Side-chain swaps in an antibody Fv against a helix-turn-helix protein

The surface covered by the antibody ran from a helix with an exposed tryptophan and glutamate, through an acidic loop, to a second helix and an arginine-bearing loop beyond it. It belonged to a helix-turn-helix protein from Hyphomicrobiales. Nothing was measured at the bench: all structures and binding effects were computed.

Target sequence: MDIQQRVGQNIKSARTAAGLSQWQLVARIEALAEDTGVDQSYLSGLEAGRRNPTLQTLWLVAQALGVPLTQITDDGAIQAPG

Starting Fv: VH: QVQLTESGPGLVAPSQSLSITCTVSGFKLRKASIHWVRQPPGKGLEWLVVIWSDGDTDYNSALKSRLSISKDNSKSQVFLKMNSLQTDDTAMYYCARITKTDYWGQGTTLTVSS VL: DIELTQSPATLSVTPGDSVSLSCRASQSVEDSLHWYQQKSHESPRLLIKYVSERISGIPSRFSGSGSGTDFTLSINSVETEDFGMYFCQQYFDTLYTFGGGTKLEIK

The two are predicted to dock like this:
Amino acid sequence: MDIQQRVGQNIKSARTAAGLSQWQLVARIEALAEDTGVDQSYLSGLEAGRRNPTLQTLWLVAQALGVPLTQITDDGAIQAPG
Amino acid sequence: QVQLTESGPGLVAPSQSLSITCTVSGFKLRKASIHWVRQPPGKGLEWLVVIWSDGDTDYNSALKSRLSISKDNSKSQVFLKMNSLQTDDTAMYYCARITKTDYWGQGTTLTVSS
Amino acid sequence: DIELTQSPATLSVTPGDSVSLSCRASQSVEDSLHWYQQKSHESPRLLIKYVSERISGIPSRFSGSGSGTDFTLSINSVETEDFGMYFCQQYFDTLYTFGGGTKLEIK
């Protein structure tokens, strides 16, 4: 499993644990910044491991989810370590 | 003030290639996504391609073999290329920013005719 | 790919009539369904995003409803400036899709 797939799985896990649909997460991201360049189509690809996002994009996603960036970028686990 | 402006050749012969430029102002292209959408005369809208802020791209699967998109963030320009043009590629071509609030160019007409 | 089917293709109405335009998705798009208006010789204009959220400046006679696969744009008491094309659009998956459009025309 490559890092793009792992990060995508971490994002999906955090989003579903928060009870959010993809569009609800996008709406939260849009509330954080004017020019995000992220919509539901981008997020779908991101969760599927098809994207190589910038650090700024991952930062916005983490803020919208209310989780630390380290949870999103965790390279060794699908579940948060505790 | 956000503006997008398309510029292209107008008339092209069949089998030739199309190159259209979208010039943007009022926002940083580096932070935005830009879409291309076309509309044949008297018909509906057909999405073609997006270039994301990070440079990643997604293409309409039916047209993917003939399309390419690129950008130059420093010039605030997005470039669409379409190869192997046929008469049914005749359409108005729009560039647009479609995220929080949409902004569309006025479009540029391409006619493919011998 | 997700297909969007709009019906009817054409609505002929008199100003003052109320109308409903249908958009059906081939699979669920949840609430990632948007409506555009395009008047003759103009670029498309976003009316409603995420099923029911009216864009600033859009009159309250426009409203949207539905979820999943079945969506409706309603125009209460059509005005003369409302005639034109209406498109639904989705971007739930990695591809953008427009419906074929509904033409709203004067009877």

HC and LC mark residues of the antibody's heavy and light chains, numbered sequentially along each chain shown. A script chose the swaps, and each mutant was built on, and compared with, the best design so far, called the incumbent.

In the starting model, HC D56 and HC D58 formed salt bridges with target R51, while HC W52 and HC D54 lay against target Y42. HC R97 paired with target D35. LC D31 and LC Y50 rested on target W23, and LC Y91 and LC Y96 met target D39.

HC D56Y/T99V with LC E53D was predicted to weaken binding greatly. The model could not place this mutant reliably, so no new contacts could be read. HC T99 and LC E53 had only grazed the target, which made the removal of the charged partner of target R51 at HC 56 a plausible cause, though an unproven one.

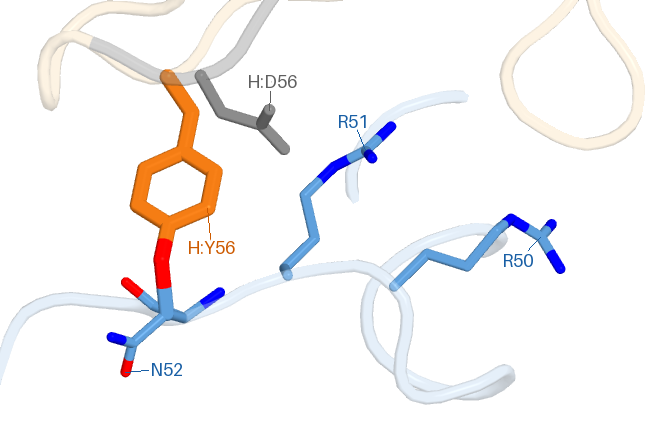
HC D56Y near target R50, R51 and N52, with the old side chain gray, the new one orange and target residues blue. Only one of the repeated predictions is pictured each time, with dashes for its possible hydrogen bonds; the discussion ignores those that don't recur across predictions.

HC D56N alone ranked lower. Asparagine, similar in shape to aspartate but neutral, exchanged the salt bridge with target R51 for a hydrogen bond to the backbone of target N52. This suggested that the negative charge mattered at this CDR-H2 position.

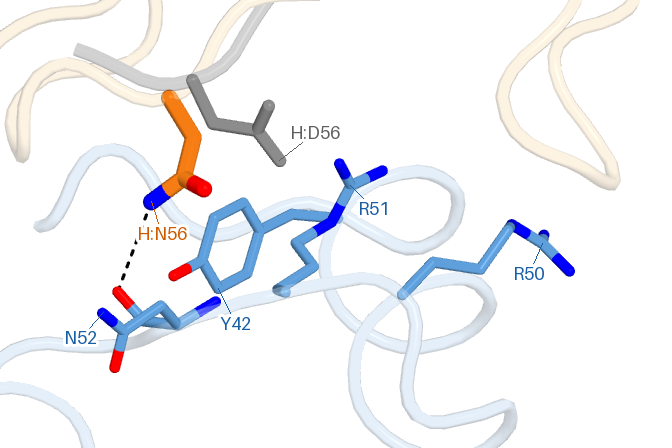
HC D56N with target Y42, R50, R51 and N52.

With HC T99K, predicted binding was weaker. The CDR-H3 threonine had brushed target E30 and G37, and the lysine formed a salt bridge with target D35. The contacts did not explain the decline, though an exposed ion pair may not repay the cost of immobilizing a long side chain and stripping its water.

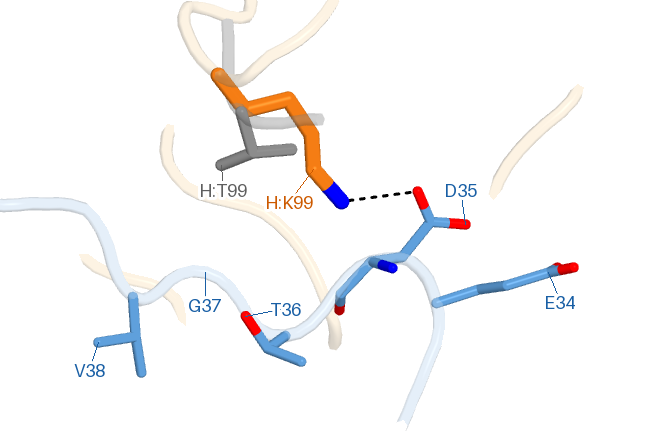
HC T99K beside the target loop from E34 to V38.

LC Y50I was far less likely to bind, by the model. The CDR-L2 tyrosine had lain against target W23, and with isoleucine no dependable arrangement of the complex emerged. A branched aliphatic group was probably a poor substitute for a flat ring beside the indole.

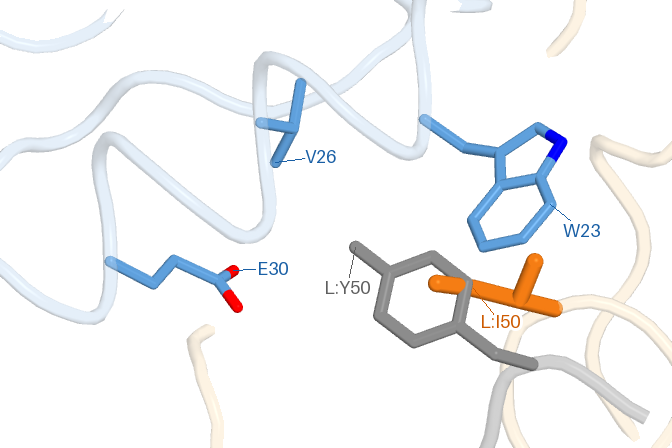
LC Y50I near target W23, V26 and E30.

LC D31H was predicted to strengthen binding greatly. Both residues at this CDR-L1 position touched target W23, so the difference presumably lay in the nature of the contact. An imidazole ring can lie against an indole without the penalty for partly burying a carboxylate. This mutant became the incumbent.

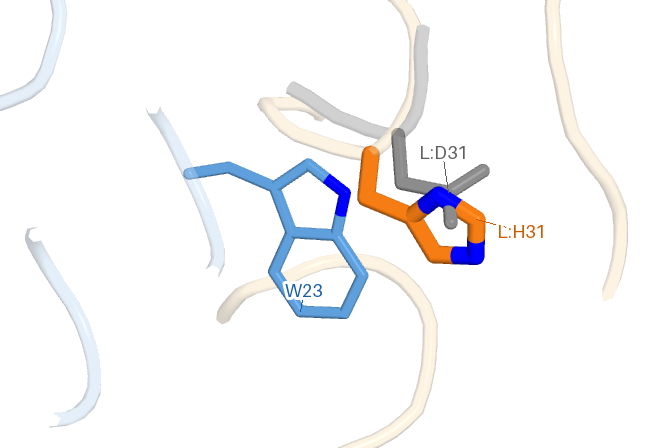
LC D31H next to target W23.

LC Y50M ranked below the new incumbent. Methionine settled against target V26, giving up the tyrosine's contact with target W23. Hydrogen bonds appeared from LC E30 to target Q40 and from LC H31 to target W23, but apparently did not make up for the missing ring.

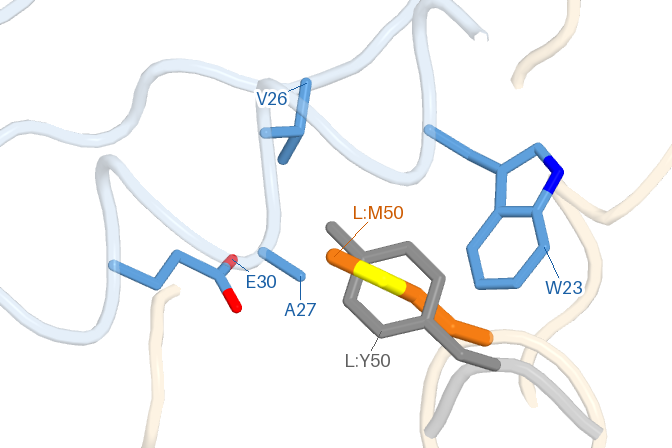
LC Y50M among target W23, V26, A27 and E30.

For HC D56F with LC S32T, predicted binding was much weaker, and the docking was too uncertain to interpret. HC D56 had paired with target R51, and LC S32 had hydrogen-bonded to target Q40. Either swap could have been responsible, although the result agreed with the earlier mutants that removed the charge at HC 56.

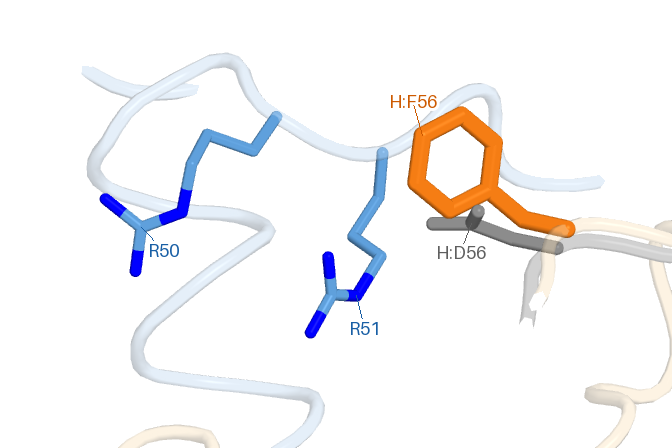
HC D56F near target R50 and R51.

HC W52V/R97E with LC K49N was less likely to bind, by the model, and docked differently. HC W52 had covered target D39 and Y42, whereas the valine met target S41, Y42 and R51. HC 97, previously at the fringe of target E34 and D35, now put a negative charge near target D39. The framework swap at LC 49 removed a salt bridge to target E30. Both charge changes looked unsuited to an acidic surface, but neither was isolated.

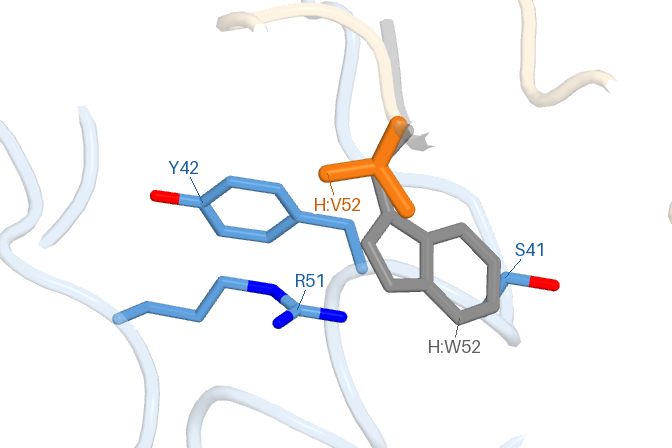
HC W52V with target S41, Y42 and R51, the old binder laid onto the new pose.

HC R97N with LC D93N was predicted to weaken binding. LC N93 kept the aspartate's hydrogen bond to target S44 and added one from its backbone to target S41. HC N97 lost the arginine's light touch on target E34 and D35. The contacts offered no clear explanation, though less positive charge near the acidic loop may have contributed.

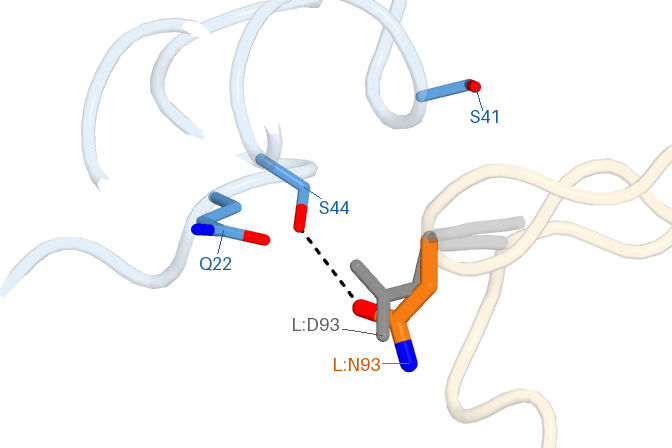
LC D93N with target Q22, S41 and S44.

HC T101M with LC Y91W/Y96G ranked lower. HC 101 lost its marginal contact with target E34. In CDR-L3, LC W91 touched and hydrogen-bonded to target S41 but gave up the tyrosine's packing against target D39. Glycine at LC 96 removed both a hydrogen bond to target D39 and contact with target S41. Leaving that aspartate without these partners was a likely cost.

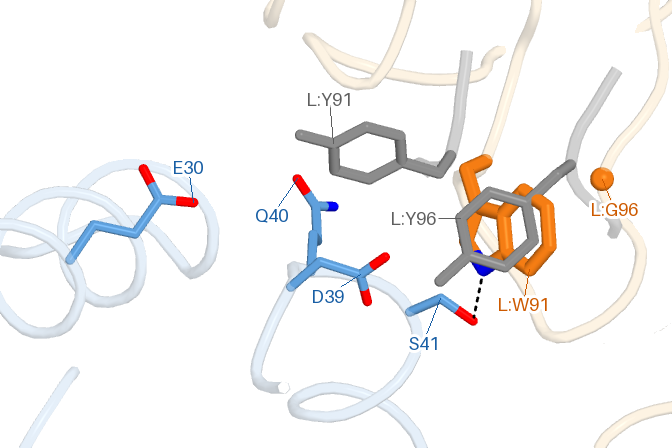
LC Y91W/Y96G with target E30, D39, Q40 and S41.

HC D54T made predicted binding much weaker. Threonine kept the hydrogen bond to target Y42 but packed against target P53 and T54 instead of the tyrosine. Nearby, HC D56 still touched target R51 but lost its salt bridge, and it hydrogen-bonded to the backbone of target N52. The swap may therefore have acted partly by unsettling a neighbor.

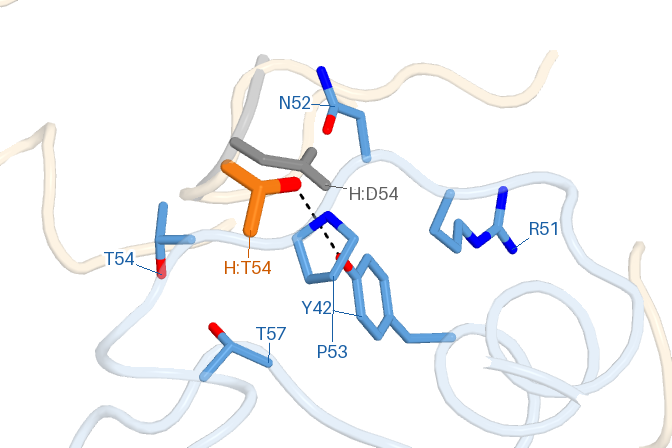
HC D54T with target Y42, R51, N52, P53, T54 and T57.

HC S33A/K100R was more likely to bind, by the model. In CDR-H1, alanine sat against target G37, which serine had only skimmed, and HC K31 gained contact with target D35. Arginine at HC 100 lay on target E30 as lysine had. A methyl group may suit the close approach to a glycine, but the credit could not be divided. Both swaps were carried forward.

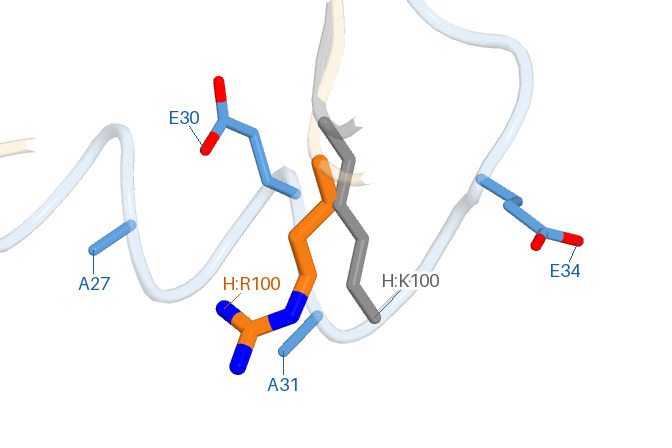
HC K100R with target A27, E30, A31 and E34.

HC R97K with LC S32A/K49G ranked far lower, and the binder shifted on the target. HC K97 formed a salt bridge with target D35, which the arginine had simply rested against. However, the LC swaps removed the hydrogen bond to target Q40 and the salt bridge to target E30. HC A33 and HC W52 also left target G37, and HC D54 stopped packing against target Y42.

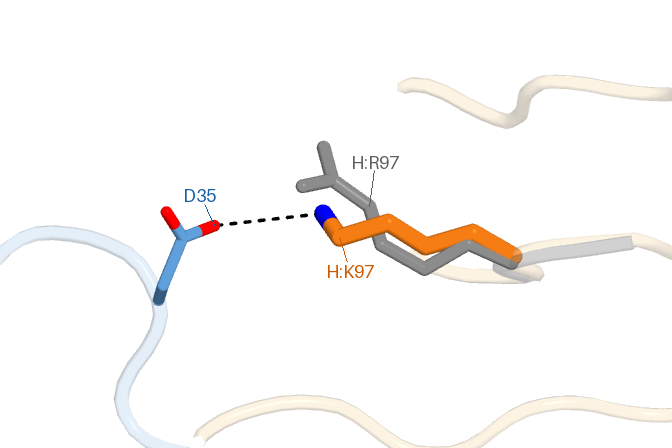
HC R97K and target D35, the old binder laid onto the new pose.

HC R97K with LC H31L was predicted to weaken binding sharply. Leucine still touched target W23, and the lysine again bridged to target D35. Contacts were lost between HC K31 and target D35, HC A33 and target G37, and HC D54 and target Y42. The recurrence of the last two losses hinted that HC K97 disturbed the heavy chain's fit, though it was never tried alone.

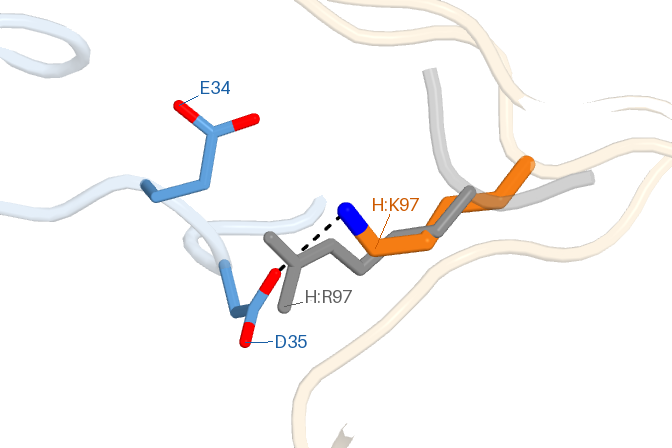
HC R97K beside target E34 and D35.

Predicted binding was weaker for LC H31L/K49T/Y91M. Leucine stayed on target W23, but threonine lost the lysine's salt bridge to target E30, and methionine only skimmed target D39, where tyrosine had packed. Any of the three swaps could have contributed.

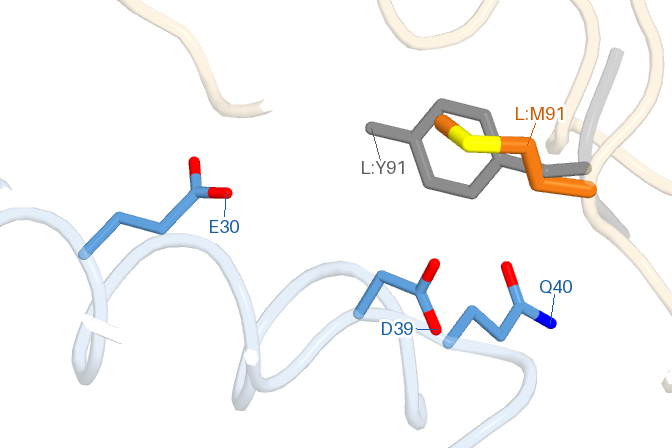
LC Y91M with target E30, D39 and Q40.

HC T101R with LC Y91S/Y96K was predicted to strengthen binding. LC K96 replaced the tyrosine's hydrogen bond to target D39 with a salt bridge and also hydrogen-bonded to target S41. LC S91 kept contact with target D39, and its small size may have left room for the lysine. HC R101, like the threonine, hardly reached target E34. Elsewhere, HC W52 gained contact with target V38, HC T99 with target E34, and LC E30 with target Q40. The new ion pair was a plausible contributor, but the three swaps were assessed and kept together.

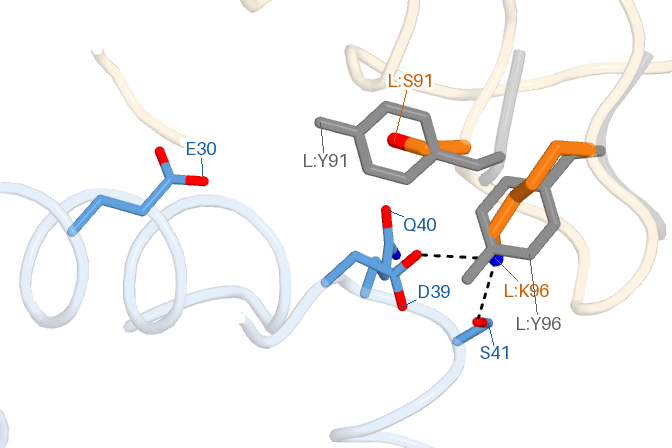
LC Y91S/Y96K with target E30, D39, Q40 and S41.

HC A32Y/T99K with LC S91T ranked lower. HC 32 remained peripheral, and LC 91 stayed against target D39. HC T99 had touched target E34 and hydrogen-bonded to its backbone, whereas the lysine turned to target D35, bonding to its backbone and carboxylate. HC A33 and HC W52 lost their packing against target G37. The outcome agreed with that of HC T99K alone.

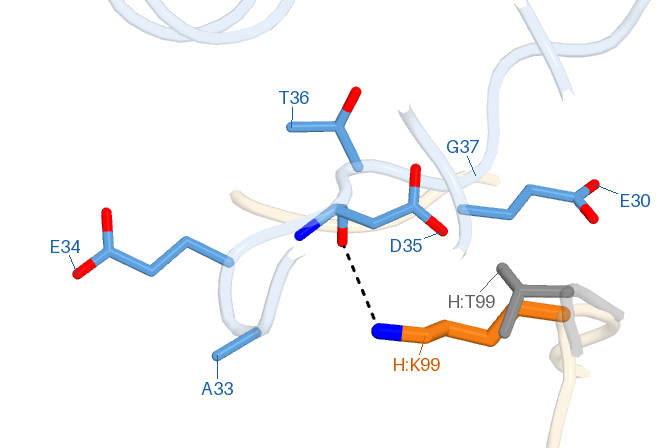
HC T99K with target E30 and the stretch from A33 to G37.

LC Y50W left predicted binding about unchanged. Tryptophan kept the tyrosine's contacts with target W23, A27 and E30 and added target V26, but lost the hydrogen bond to target E30. Heavy-chain contacts were both gained and lost. Another aromatic ring thus seemed acceptable here, and the incumbent stayed.

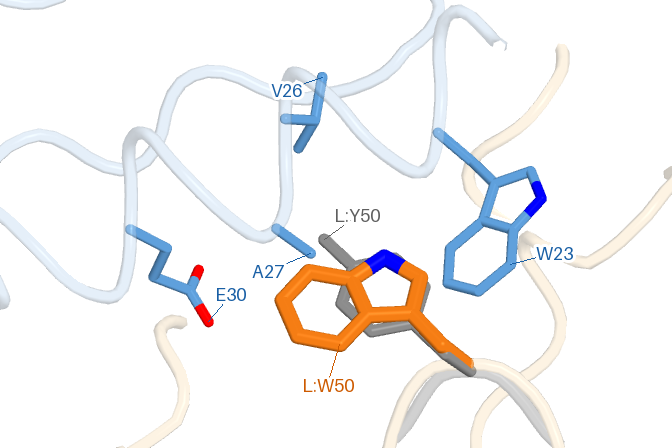
LC Y50W among target W23, V26, A27 and E30.

The best design overall carried HC S33A/K100R/T101R and LC D31H/Y91S/Y96K. It ranked far above the start, with a confidently modelled interface.

Final Fv: VH: QVQLTESGPGLVAPSQSLSITCTVSGFKLRKAAIHWVRQPPGKGLEWLVVIWSDGDTDYNSALKSRLSISKDNSKSQVFLKMNSLQTDDTAMYYCARITRRDYWGQGTTLTVSS VL: DIELTQSPATLSVTPGDSVSLSCRASQSVEHSLHWYQQKSHESPRLLIKYVSERISGIPSRFSGSGSGTDFTLSINSVETEDFGMYFCQQSFDTLKTFGGGTKLEIK

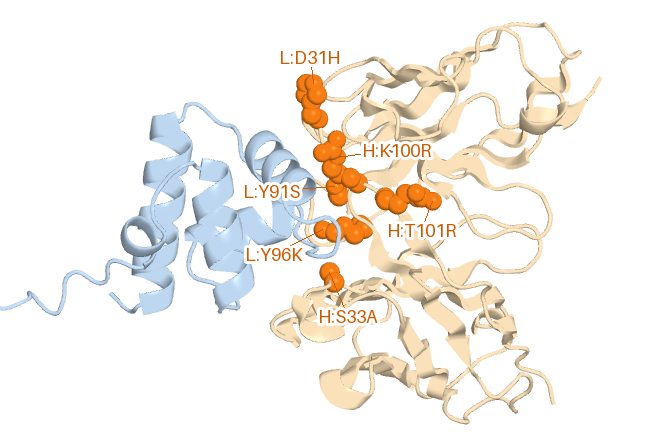
The whole final complex, with the target pale blue, the binder pale orange and side chains that differ from the start as orange spheres.

The predictions favored rings against target W23: histidine at LC 31, the only single swap that ranked higher, and tyrosine or tryptophan at LC 50. Around target Y42 and R51, they favored keeping HC W52 and the aspartates at HC 54 and HC 56, with HC D58, never varied, also pairing with the arginine. On the acidic stretch, the best design placed LC K49 and HC R100 at target E30, a small HC A33 at target G37, and LC K96 beside a small LC S91 at target D39. LC S32 supplied a hydrogen bond to target Q40. Support for these last positions came only from combined swaps.

The predictions disfavored aliphatic residues at LC 50, threonine at HC 54, and loss of the charge at HC 56 or, less certainly, LC 49. Positive charge did not help everywhere: every mutant that introduced lysine at HC 97 or HC 99 gained a salt bridge to target D35 and still ranked lower. New ion pairs appeared worth having only where the surrounding fit was preserved.